Mutations in a minibinder against a YkgJ family cysteine cluster protein

Target, from miscellaneous Crenarchaeota group-1 archaeon SG8-32-1: MNYTLATITLSKNKNISKLLVTQKQFRFKCKRCADLCCKLGGPELLEEDVKRIEASGYLRKHFLLSEKMHTSGLTHAVGALKTKNNGSCIFLSENHQMENICSIYEFRPVLCRIYPFKIERLNQNTTVLKFIPCCKGLNNPEGKILDEKFFSRLLNKFIKLVDSNNQVAQRPKK

Starting design, an 80-residue minibinder: GILEIIEYIKKNGSKRGKELADILLQFAKKDPKNKKILLDFMKTPKGKRLKELLIEYMKKGDTHMVNSSLEYIADLVINQ

Computed backbone of the complex, before any changes:
């Protein structure tokens, strides 16, 4: 089914000029289940994501796949998280109770922080924000209501991260 | 393959699972081009992984994740 949650009109500067929430009955809170978001592989990464993961104690060579990716809204991704042989994210692990966890949850890449939400362009003037239907965090009764405030905060965070990485990526070191 | 799994869910699944299975089967039945779209998606790395997970969830009796996996397949195949 179609989980269109909001319609977004962008200005020429990619600022949000209009945001219309189309369905206000949904709530969301991540259940930390590390299910399909991690079992289907890891996301594309910004350099900021790589530095954050390194600072938490991991070597770049251990987790970063530098090959070119074409599947996300991150125009200046520097690579993606490596996967295990079965296709799961390299950071998918289990706790002592045999429950799936993300071993870097508090240091998650930006795309993991905005999962399960995605942006799709319908035409030049109209962009929609959708919910990926496979996330158990949807309709969590303890969750935040998916209203204009929620989406405005989410989209502003996403736009700022893309713009910051753009500037860094355009300054090659020697 | 994936069509046999979907037929099984249509016959034996939860109420929501049967609905999703029927949507996918009607999509594939309506036009041979639609059937090709579904089968081609299932050959992609994401499609293969979703099929493996769907089978695992069916074995575990995890009805919620069976339904969610079918819904994700339908979203990627029909709405794209």
């Amino acid at each position: 089914m179609n989980y269109t949650l909001a319609t977004i009109t962008l200005s020429k500067n990619k600022n949000i000029s209009k945001l219309l929430v189309t369905q206000k009955q949904f709530r969301f809170k991540c259940k930390r289940c590390a299910d399909l978001c991690c079992k289907l592989g890891g996301p594309e990464l910004l350099e900021e994501d790589v530095k954050r993961i390194e600072a938490s104690g991991y070597l770049r060579k251990h987790f970063l796949l530098s090959e070119k990716m074409h599947t996300s809204g991150l125009t200046h991704a520097v690579g993606a998280l490596k996967t295990k042989n079965n296709g799961s994210c390299i950071f998918l692990s289990e706790n002592h109770q045999m429950e799936n966890i993300c071993s870097i949850y508090e240091f998650r890449p930006v795309l993991c922080r905005i999962y399960p939400f995605k942006i799709e362009r319908l035409n030049q003037n109209t962009t929609v924000l959708k919910f990926i239907p496979c996330c158990k965090g949807l309709n969590n009764p303890e969750g935040k209501i998916l209203d204009e405030k929620f989406f405005s905060r989410l989209l502003n965070k996403f736009i700022k991260l893309v713009d910051s990485n753009n500037q860094v990526a355009q300054r090659p070191k020697k | 393959g994936i069509l046999e799994i979907i037929e099984y869910i249509k016959k034996n699944g939860s109420k929501r699972g049967k609905e999703l299975a029927d949507i996918l089967l009607q999509f594939a039945k309506k036009d041979p081009k639609n059937k090709k779209i579904l089968l081609d998606f299932m050959k992609t790395p994401k499609g293969k992984r979703l099929k493996e997970l769907l089978i695992e969830y069916m074995k575990k009796g995890d009805t919620h994740m069976v339904n969610s996996s079918l819904e994700y397949i339908a979203d990627l195949v029909i709405n794209q």

The site included a helical stretch of the target bearing Leu36, Lys39 and Leu40, and a loop running from Ile132 to Lys136. Binder helix 4 lay against the helical stretch, while helix 5 met the loop and reached target Tyr3 and Lys118. All structures and effects described here were predicted by a structural model and have not been verified by measurement. Each variant was made from the best design so far, called the working design.

1. The variant with alanine in place of binder Gln80, modelled in complex with the target, was seemingly no different as a binder. Neither residue made steady target contact from the end of the chain, and binder Tyr57 lost its contact with target Leu36 at no apparent cost. The starting design remained the working design.

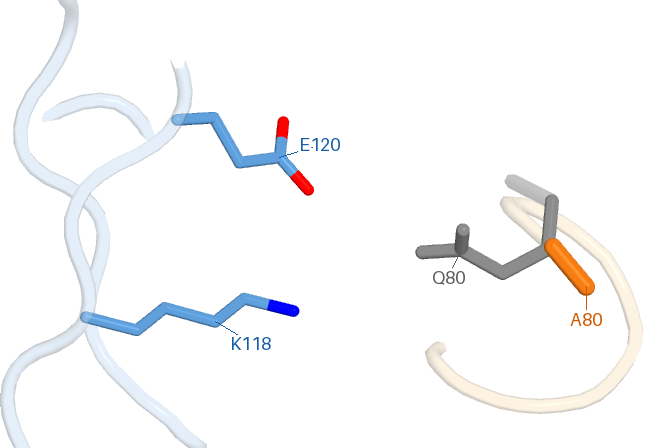
Alanine (orange) in place of binder Gln80 (gray), with target Lys118 and Glu120 in blue. Each close-up shows one of several predicted models, with close polar atoms joined by dashes; a bond that most other predictions lack is treated as absent in the text.

2. Isoleucine in place of Ser68, on binder helix 5, seemed to enhance predicted affinity greatly. Serine had touched only target Cys134, whereas isoleucine also reached Lys136, probably burying more nonpolar surface against the loop. Elsewhere, binder Arg49 gained contact with target Asn86, and binder Leu50 with target Leu36. Binder Tyr57 moved its hydrogen bond from target Asp35 to Lys39 and left Leu36, while binder Asp75 lost its salt bridge to target Lys118. The mutation was kept.

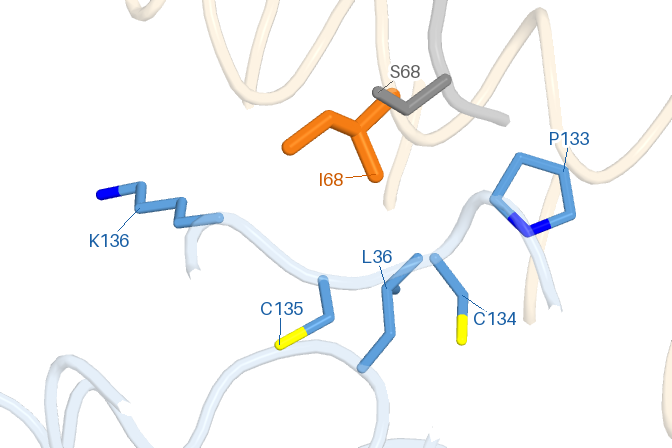
Isoleucine in place of binder Ser68, with target Leu36 and Pro133 through Lys136.

3. The variant with phenylalanine in place of Leu20, on binder helix 2, was expected to bind about as well as the working design. The ring rested against target Met1, which leucine had only grazed, while binder Leu50 lost contact with target Leu36. The mutation was not carried forward.

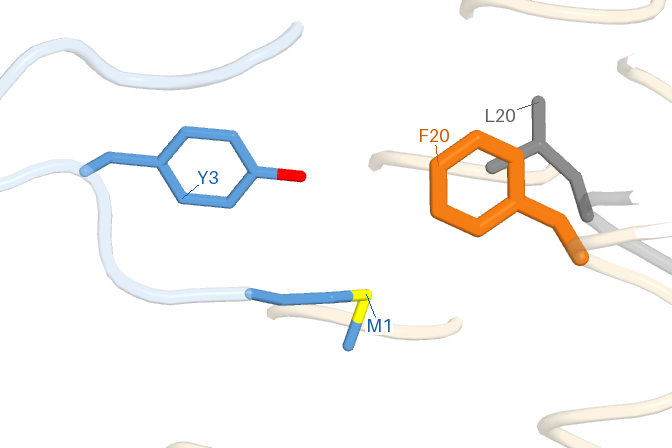
Phenylalanine in place of binder Leu20, with target Met1 and Tyr3.

4. With isoleucine in place of Glu56 on helix 4, the modelled binder was seemingly much weaker. Glutamate had made marginal contact with target Lys39, and isoleucine made no steady contact. A like-charge pairing of binder Lys60 with that lysine also disappeared. These contacts hardly explained so large a loss, though the acid may have offset nearby positive charge. Glu56 stayed.

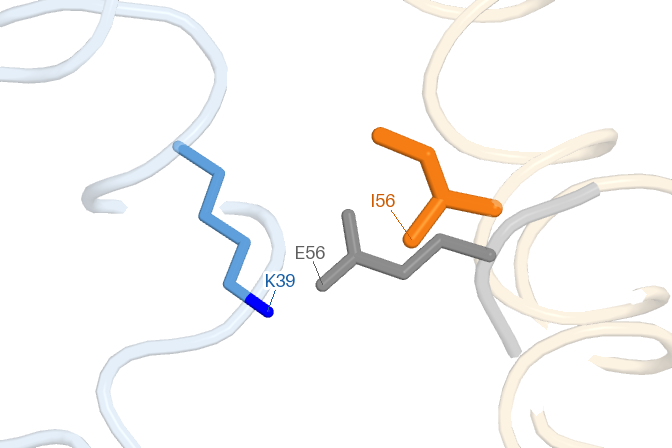
Isoleucine in place of binder Glu56, with target Lys39.

5. Phenylalanine in place of Leu50 and arginine in place of Glu56, both on binder helix 4, seemed to diminish predicted affinity sharply. The variant could not be placed reliably on the target. The ring may have crowded target Leu36 and Leu40, where leucine had fitted, or arginine may have repelled target Lys39. Neither mutation was kept.

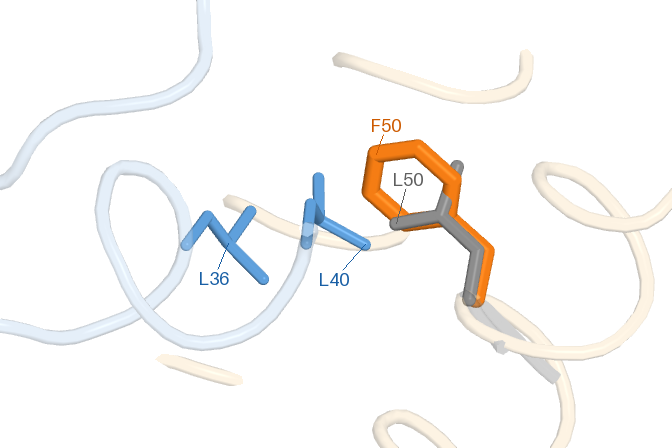
Phenylalanine in place of binder Leu50, overlaid on the earlier design's pose, with target Leu36 and Leu40.

6. The variant with glutamate in place of Tyr72 and serine in place of Asn79, on binder helix 5, was expected to bind far less tightly than the working design. No dependable binding arrangement emerged. Tyrosine had spanned target Leu40, Ile132 and Cys134, and asparagine had hydrogen-bonded to the backbone of target Met1. A charge on that nonpolar patch was a plausible cause, though it was not tested alone. Both mutations were dropped.

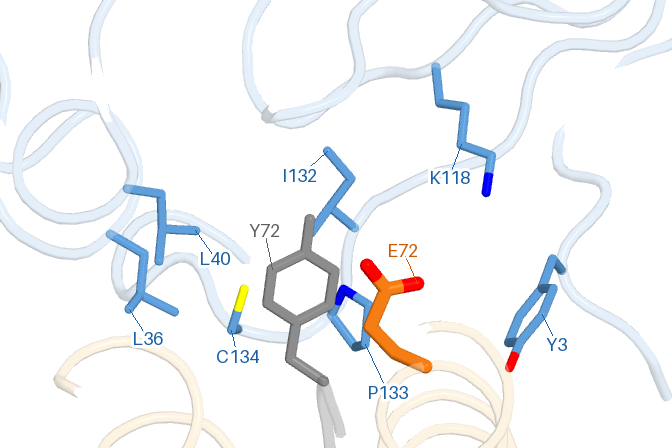
Glutamate in place of binder Tyr72, with target residues including Leu40, Ile132 and Cys134.

7. The variant with tyrosine in place of both binder Leu50 and Asp75, modelled with the target, was seemingly a weaker binder. Tyr75 added target Ile132 to the aspartate's contacts with Tyr3 and Pro133, but binder Tyr50 held only target Leu40, losing Leu36. Binder Arg49 also left target Leu40, and binder Asn79 lost its hydrogen bond to target Met1. A cost at one position could have hidden a gain at the other. The working design was unchanged.

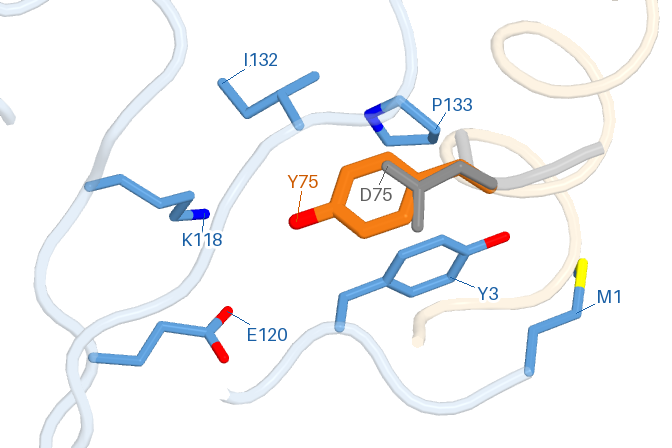
Tyrosine in place of binder Asp75, with target residues including Tyr3, Ile132 and Pro133.

8. Tyrosine in place of Met65, leucine in place of Ala74 and tyrosine in place of Asn79, all on binder helix 5, seemed to reduce computed affinity severely. Methionine had lain against target Asp35, Leu36 and Lys136, with the other two beside target Met1. The added bulk may have kept the helix from seating, but the model gave no trustworthy complex to inspect. None was retained.

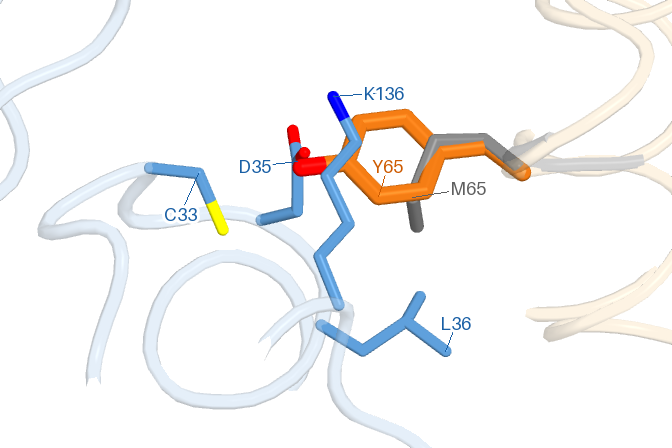
Tyrosine in place of binder Met65, overlaid on the earlier design's pose, with target Cys33, Asp35, Leu36 and Lys136.

9. The variant with arginine in place of binder Pro45 and glutamate in place of His64 was predicted to bind more tightly than the working design. Position 45 had no steady target contact before or after, and glutamate, like histidine, lay against target Lys136. Removing proline may have steadied helix 4, or an acid on helix 5 may have suited the lysine, although no salt bridge appeared. Binder Asn79 lost its hydrogen bond to target Met1. Both mutations entered the working design.

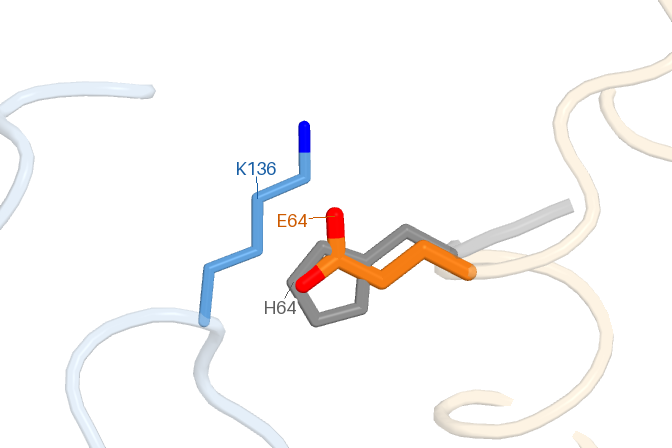
Glutamate in place of binder His64, with target Lys136.

10. With leucine in place of Met65 and methionine in place of Glu71 on helix 5, the modelled binder was seemingly far weaker. Leucine kept target Asp35 and Lys136 but missed Leu36. Binder Met71 kept target Pro133 but lost both packing and a hydrogen bond with Tyr3. Target Leu36 exchanged binder Leu50 for Ile68, and a new salt bridge from binder Glu56 to target Lys39 evidently did not compensate. The pair was discarded.

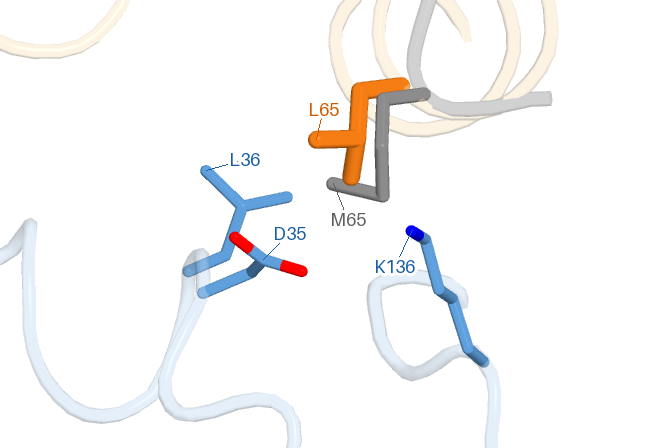
Leucine in place of binder Met65, with target Asp35, Leu36 and Lys136.

11. Lysine in place of binder Arg45 and isoleucine in place of Met65 seemed to diminish predicted affinity greatly, leaving the binder's position uncertain. Arginine had made no steady target contact, so suspicion fell on the loss of methionine, whose flexible, unbranched chain may have fitted best among target Asp35, Leu36 and Lys136. The effects were not separated, and neither mutation was kept.

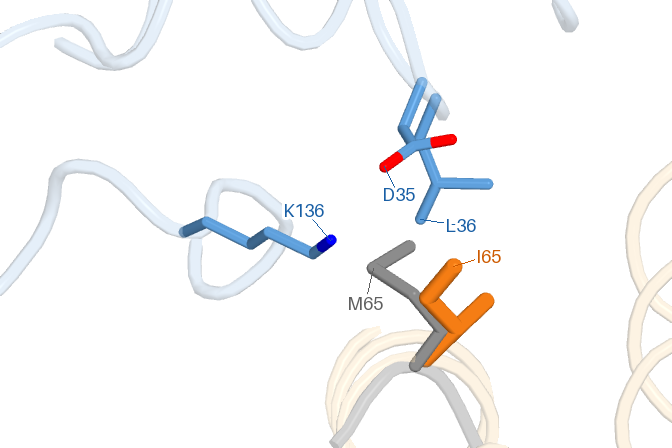
Isoleucine in place of binder Met65, overlaid on the earlier design's pose, with target Asp35, Leu36 and Lys136.

12. The variant with leucine in place of Arg49, on binder helix 4, was expected to bind much less tightly than the working design. Arginine had hydrogen-bonded to target Ser88 and the backbones of Lys39 and Asn86, while resting against Leu40 and Asn86. Leucine touched target Leu40 and Gly87, but its side chain could donate no hydrogen bonds, which probably explained the loss. Arg49 stayed.

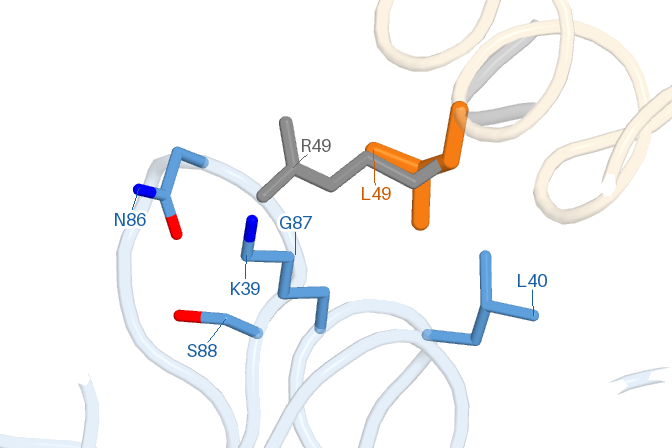
Leucine in place of binder Arg49, with target Lys39, Leu40, Asn86, Gly87 and Ser88.

13. The variant with glutamine in place of binder Glu71, modelled in the complex, was seemingly a far weaker binder. Like methionine earlier, glutamine kept target Pro133 but lost the hydrogen bond and packing with Tyr3. Because size changed little, the carboxylate was probably what mattered, as a stronger acceptor for a tyrosine hydroxyl. Glu71 was retained.

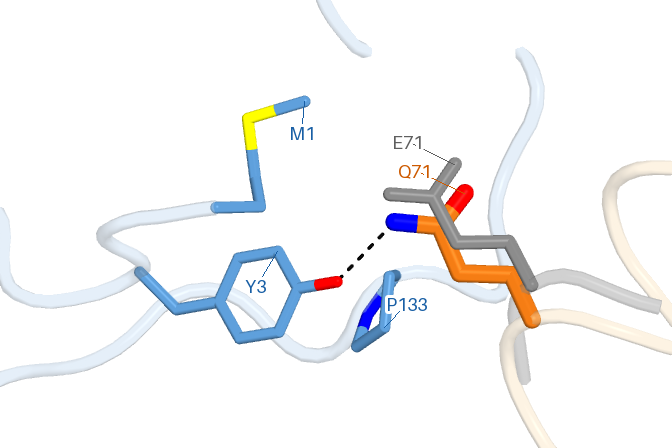
Glutamine in place of binder Glu71, with target Met1, Tyr3 and Pro133.

14. Phenylalanine in place of binder Leu20, lysine in place of Met58 and tryptophan in place of Asp75 seemed to enhance computed affinity. Tryptophan kept the aspartate's contacts with target Tyr3 and Pro133 and extended to Lys118 and Ile132. Phenylalanine only brushed target Met1 and Tyr3 and had been neutral alone, while binder position 58 had no steady contact before or after. The broad indole ring was thus the likeliest contributor, though no variant isolated it. All three were carried forward.

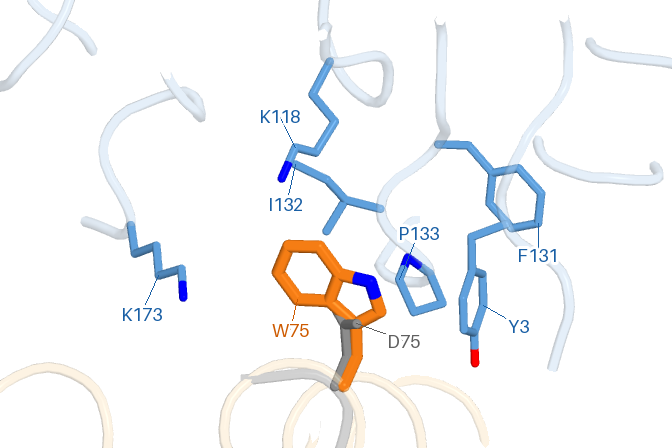
Tryptophan in place of binder Asp75, with target residues including Tyr3, Lys118, Ile132 and Pro133.

15. The variant with only tyrosine in place of binder Leu50 was predicted to bind far less tightly than the working design. Tyrosine again held target Leu40 without Leu36, and binder Trp75 lost target Lys118. Losing the Leu36 contact had been harmless in variant 3, so the larger problem may have been a bulky ring shifting the binder's seat. Leu50 stayed.

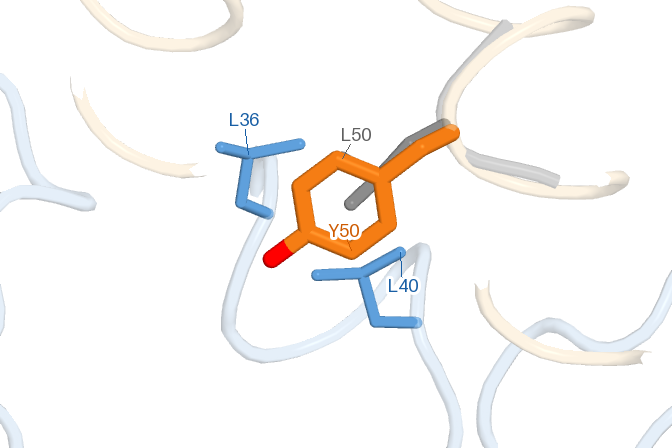
Tyrosine in place of binder Leu50, with target Leu36 and Leu40.

16. With arginine in place of Leu53 on helix 4 and isoleucine in place of Leu76 on helix 5, the modelled binder was seemingly much weaker. Arginine gave up leucine's packing against target Lys39 and Leu40, forming a salt bridge with Asp35 but bringing its charge close to Lys39. Binder Arg49 lost its hydrogen bonds to target Lys39 and Ser88, and binder Leu50 left target Leu36. New contacts from binder Tyr57 and Tyr72, to target Asp35 and Leu36 respectively, did not make up the difference. Position 76 had no steady target contact either way, making arginine the likelier cause. Both were dropped.

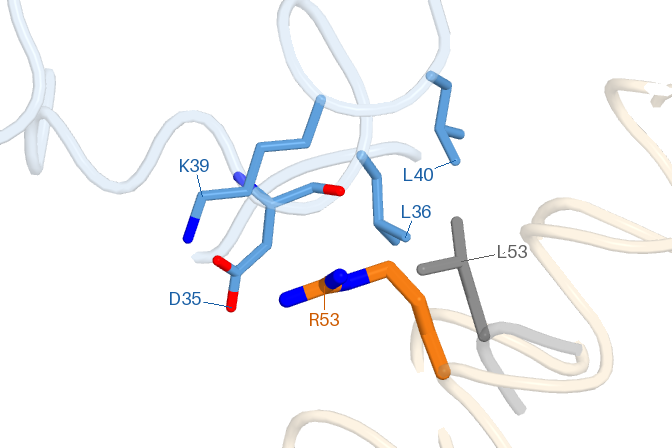
Arginine in place of binder Leu53, with target Asp35, Leu36, Lys39 and Leu40.

17. Glutamate in place of binder Lys46 and phenylalanine in place of Glu64 seemed to lower predicted affinity steeply. Their own contacts did not explain this: position 46 still grazed target Leu40, and position 64 still met target Lys136. Elsewhere, binder Leu50 lost target Leu36, and binder Trp75 lost target Lys118. Removing the acid beside target Lys136 may have contributed. Neither mutation was kept.

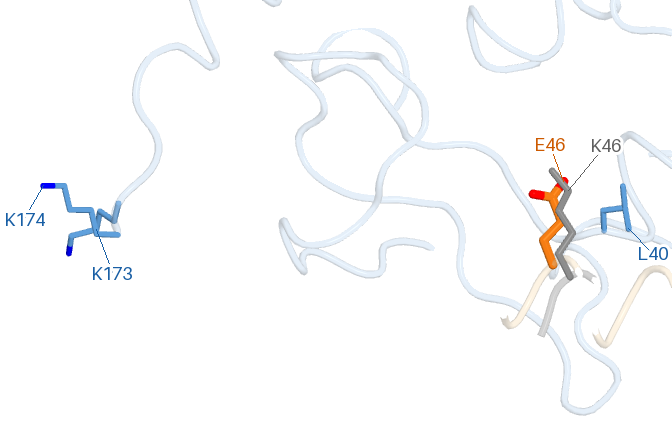
Glutamate in place of binder Lys46, with target Leu40, Lys173 and Lys174.

18. The variant with threonine in place of binder Ile68 was expected to bind less tightly than the working design. Like the original serine, threonine touched target Cys134 without reaching Lys136. Since it shares isoleucine's branching, length and nonpolar surface appeared to be what counted. Ile68 stayed.

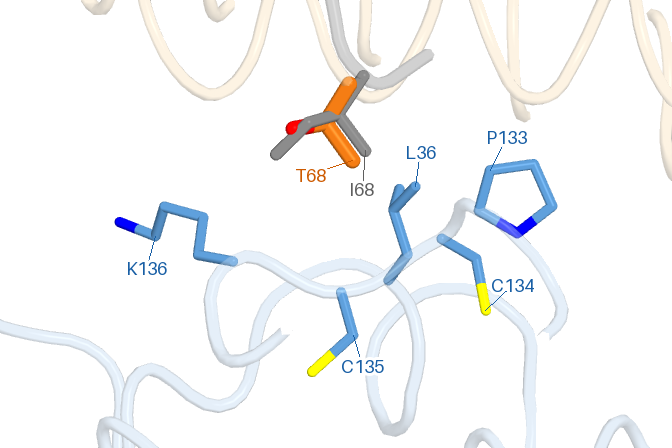
Threonine in place of binder Ile68, with target Leu36 and Pro133 through Lys136.

The best design overall was variant 14, predicted to bind far more tightly than the start, with a confidently modelled interface. Its new residues were Phe20, Arg45, Lys58, Glu64, Ile68 and Trp75.

Final design: GILEIIEYIKKNGSKRGKEFADILLQFAKKDPKNKKILLDFMKTRKGKRLKELLIEYKKKGDTEMVNISLEYIAWLVINQ

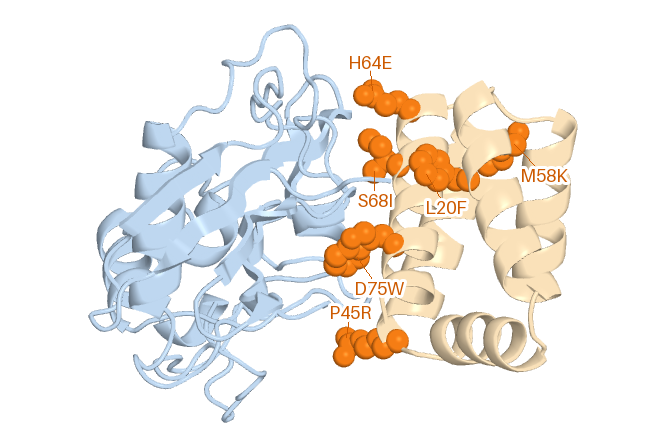
The final complex, with the target pale blue, the binder pale orange and side chains that differ from the start as orange spheres.

On binder helix 4, the predictions favored leucines at 50 and 53 around target Leu40, and arginine at 49 to hydrogen-bond with target Ser88 and the nearby backbone. They also favored glutamate at 56, near target Lys39, despite its slight contact.

On helix 5, the clearest preferences were for nonpolar isoleucine at 68, reaching target Cys134 and Lys136, and a carboxylate at 71 for target Tyr3. Evidence from combined mutations, and therefore less certain, favored an acid at 64 beside target Lys136, flexible methionine at 65 against target Leu36, tyrosine at 72 spanning target Leu40, Ile132 and Cys134, and tryptophan at 75 covering target Tyr3, Lys118, Ile132 and Pro133.

The predictions argued against an aromatic ring at binder position 50, a small polar residue at 68, and uncharged replacements at 49, 56 or 71. More tentatively, they disfavored charge at 53 or 72 and branched or aromatic side chains at 65.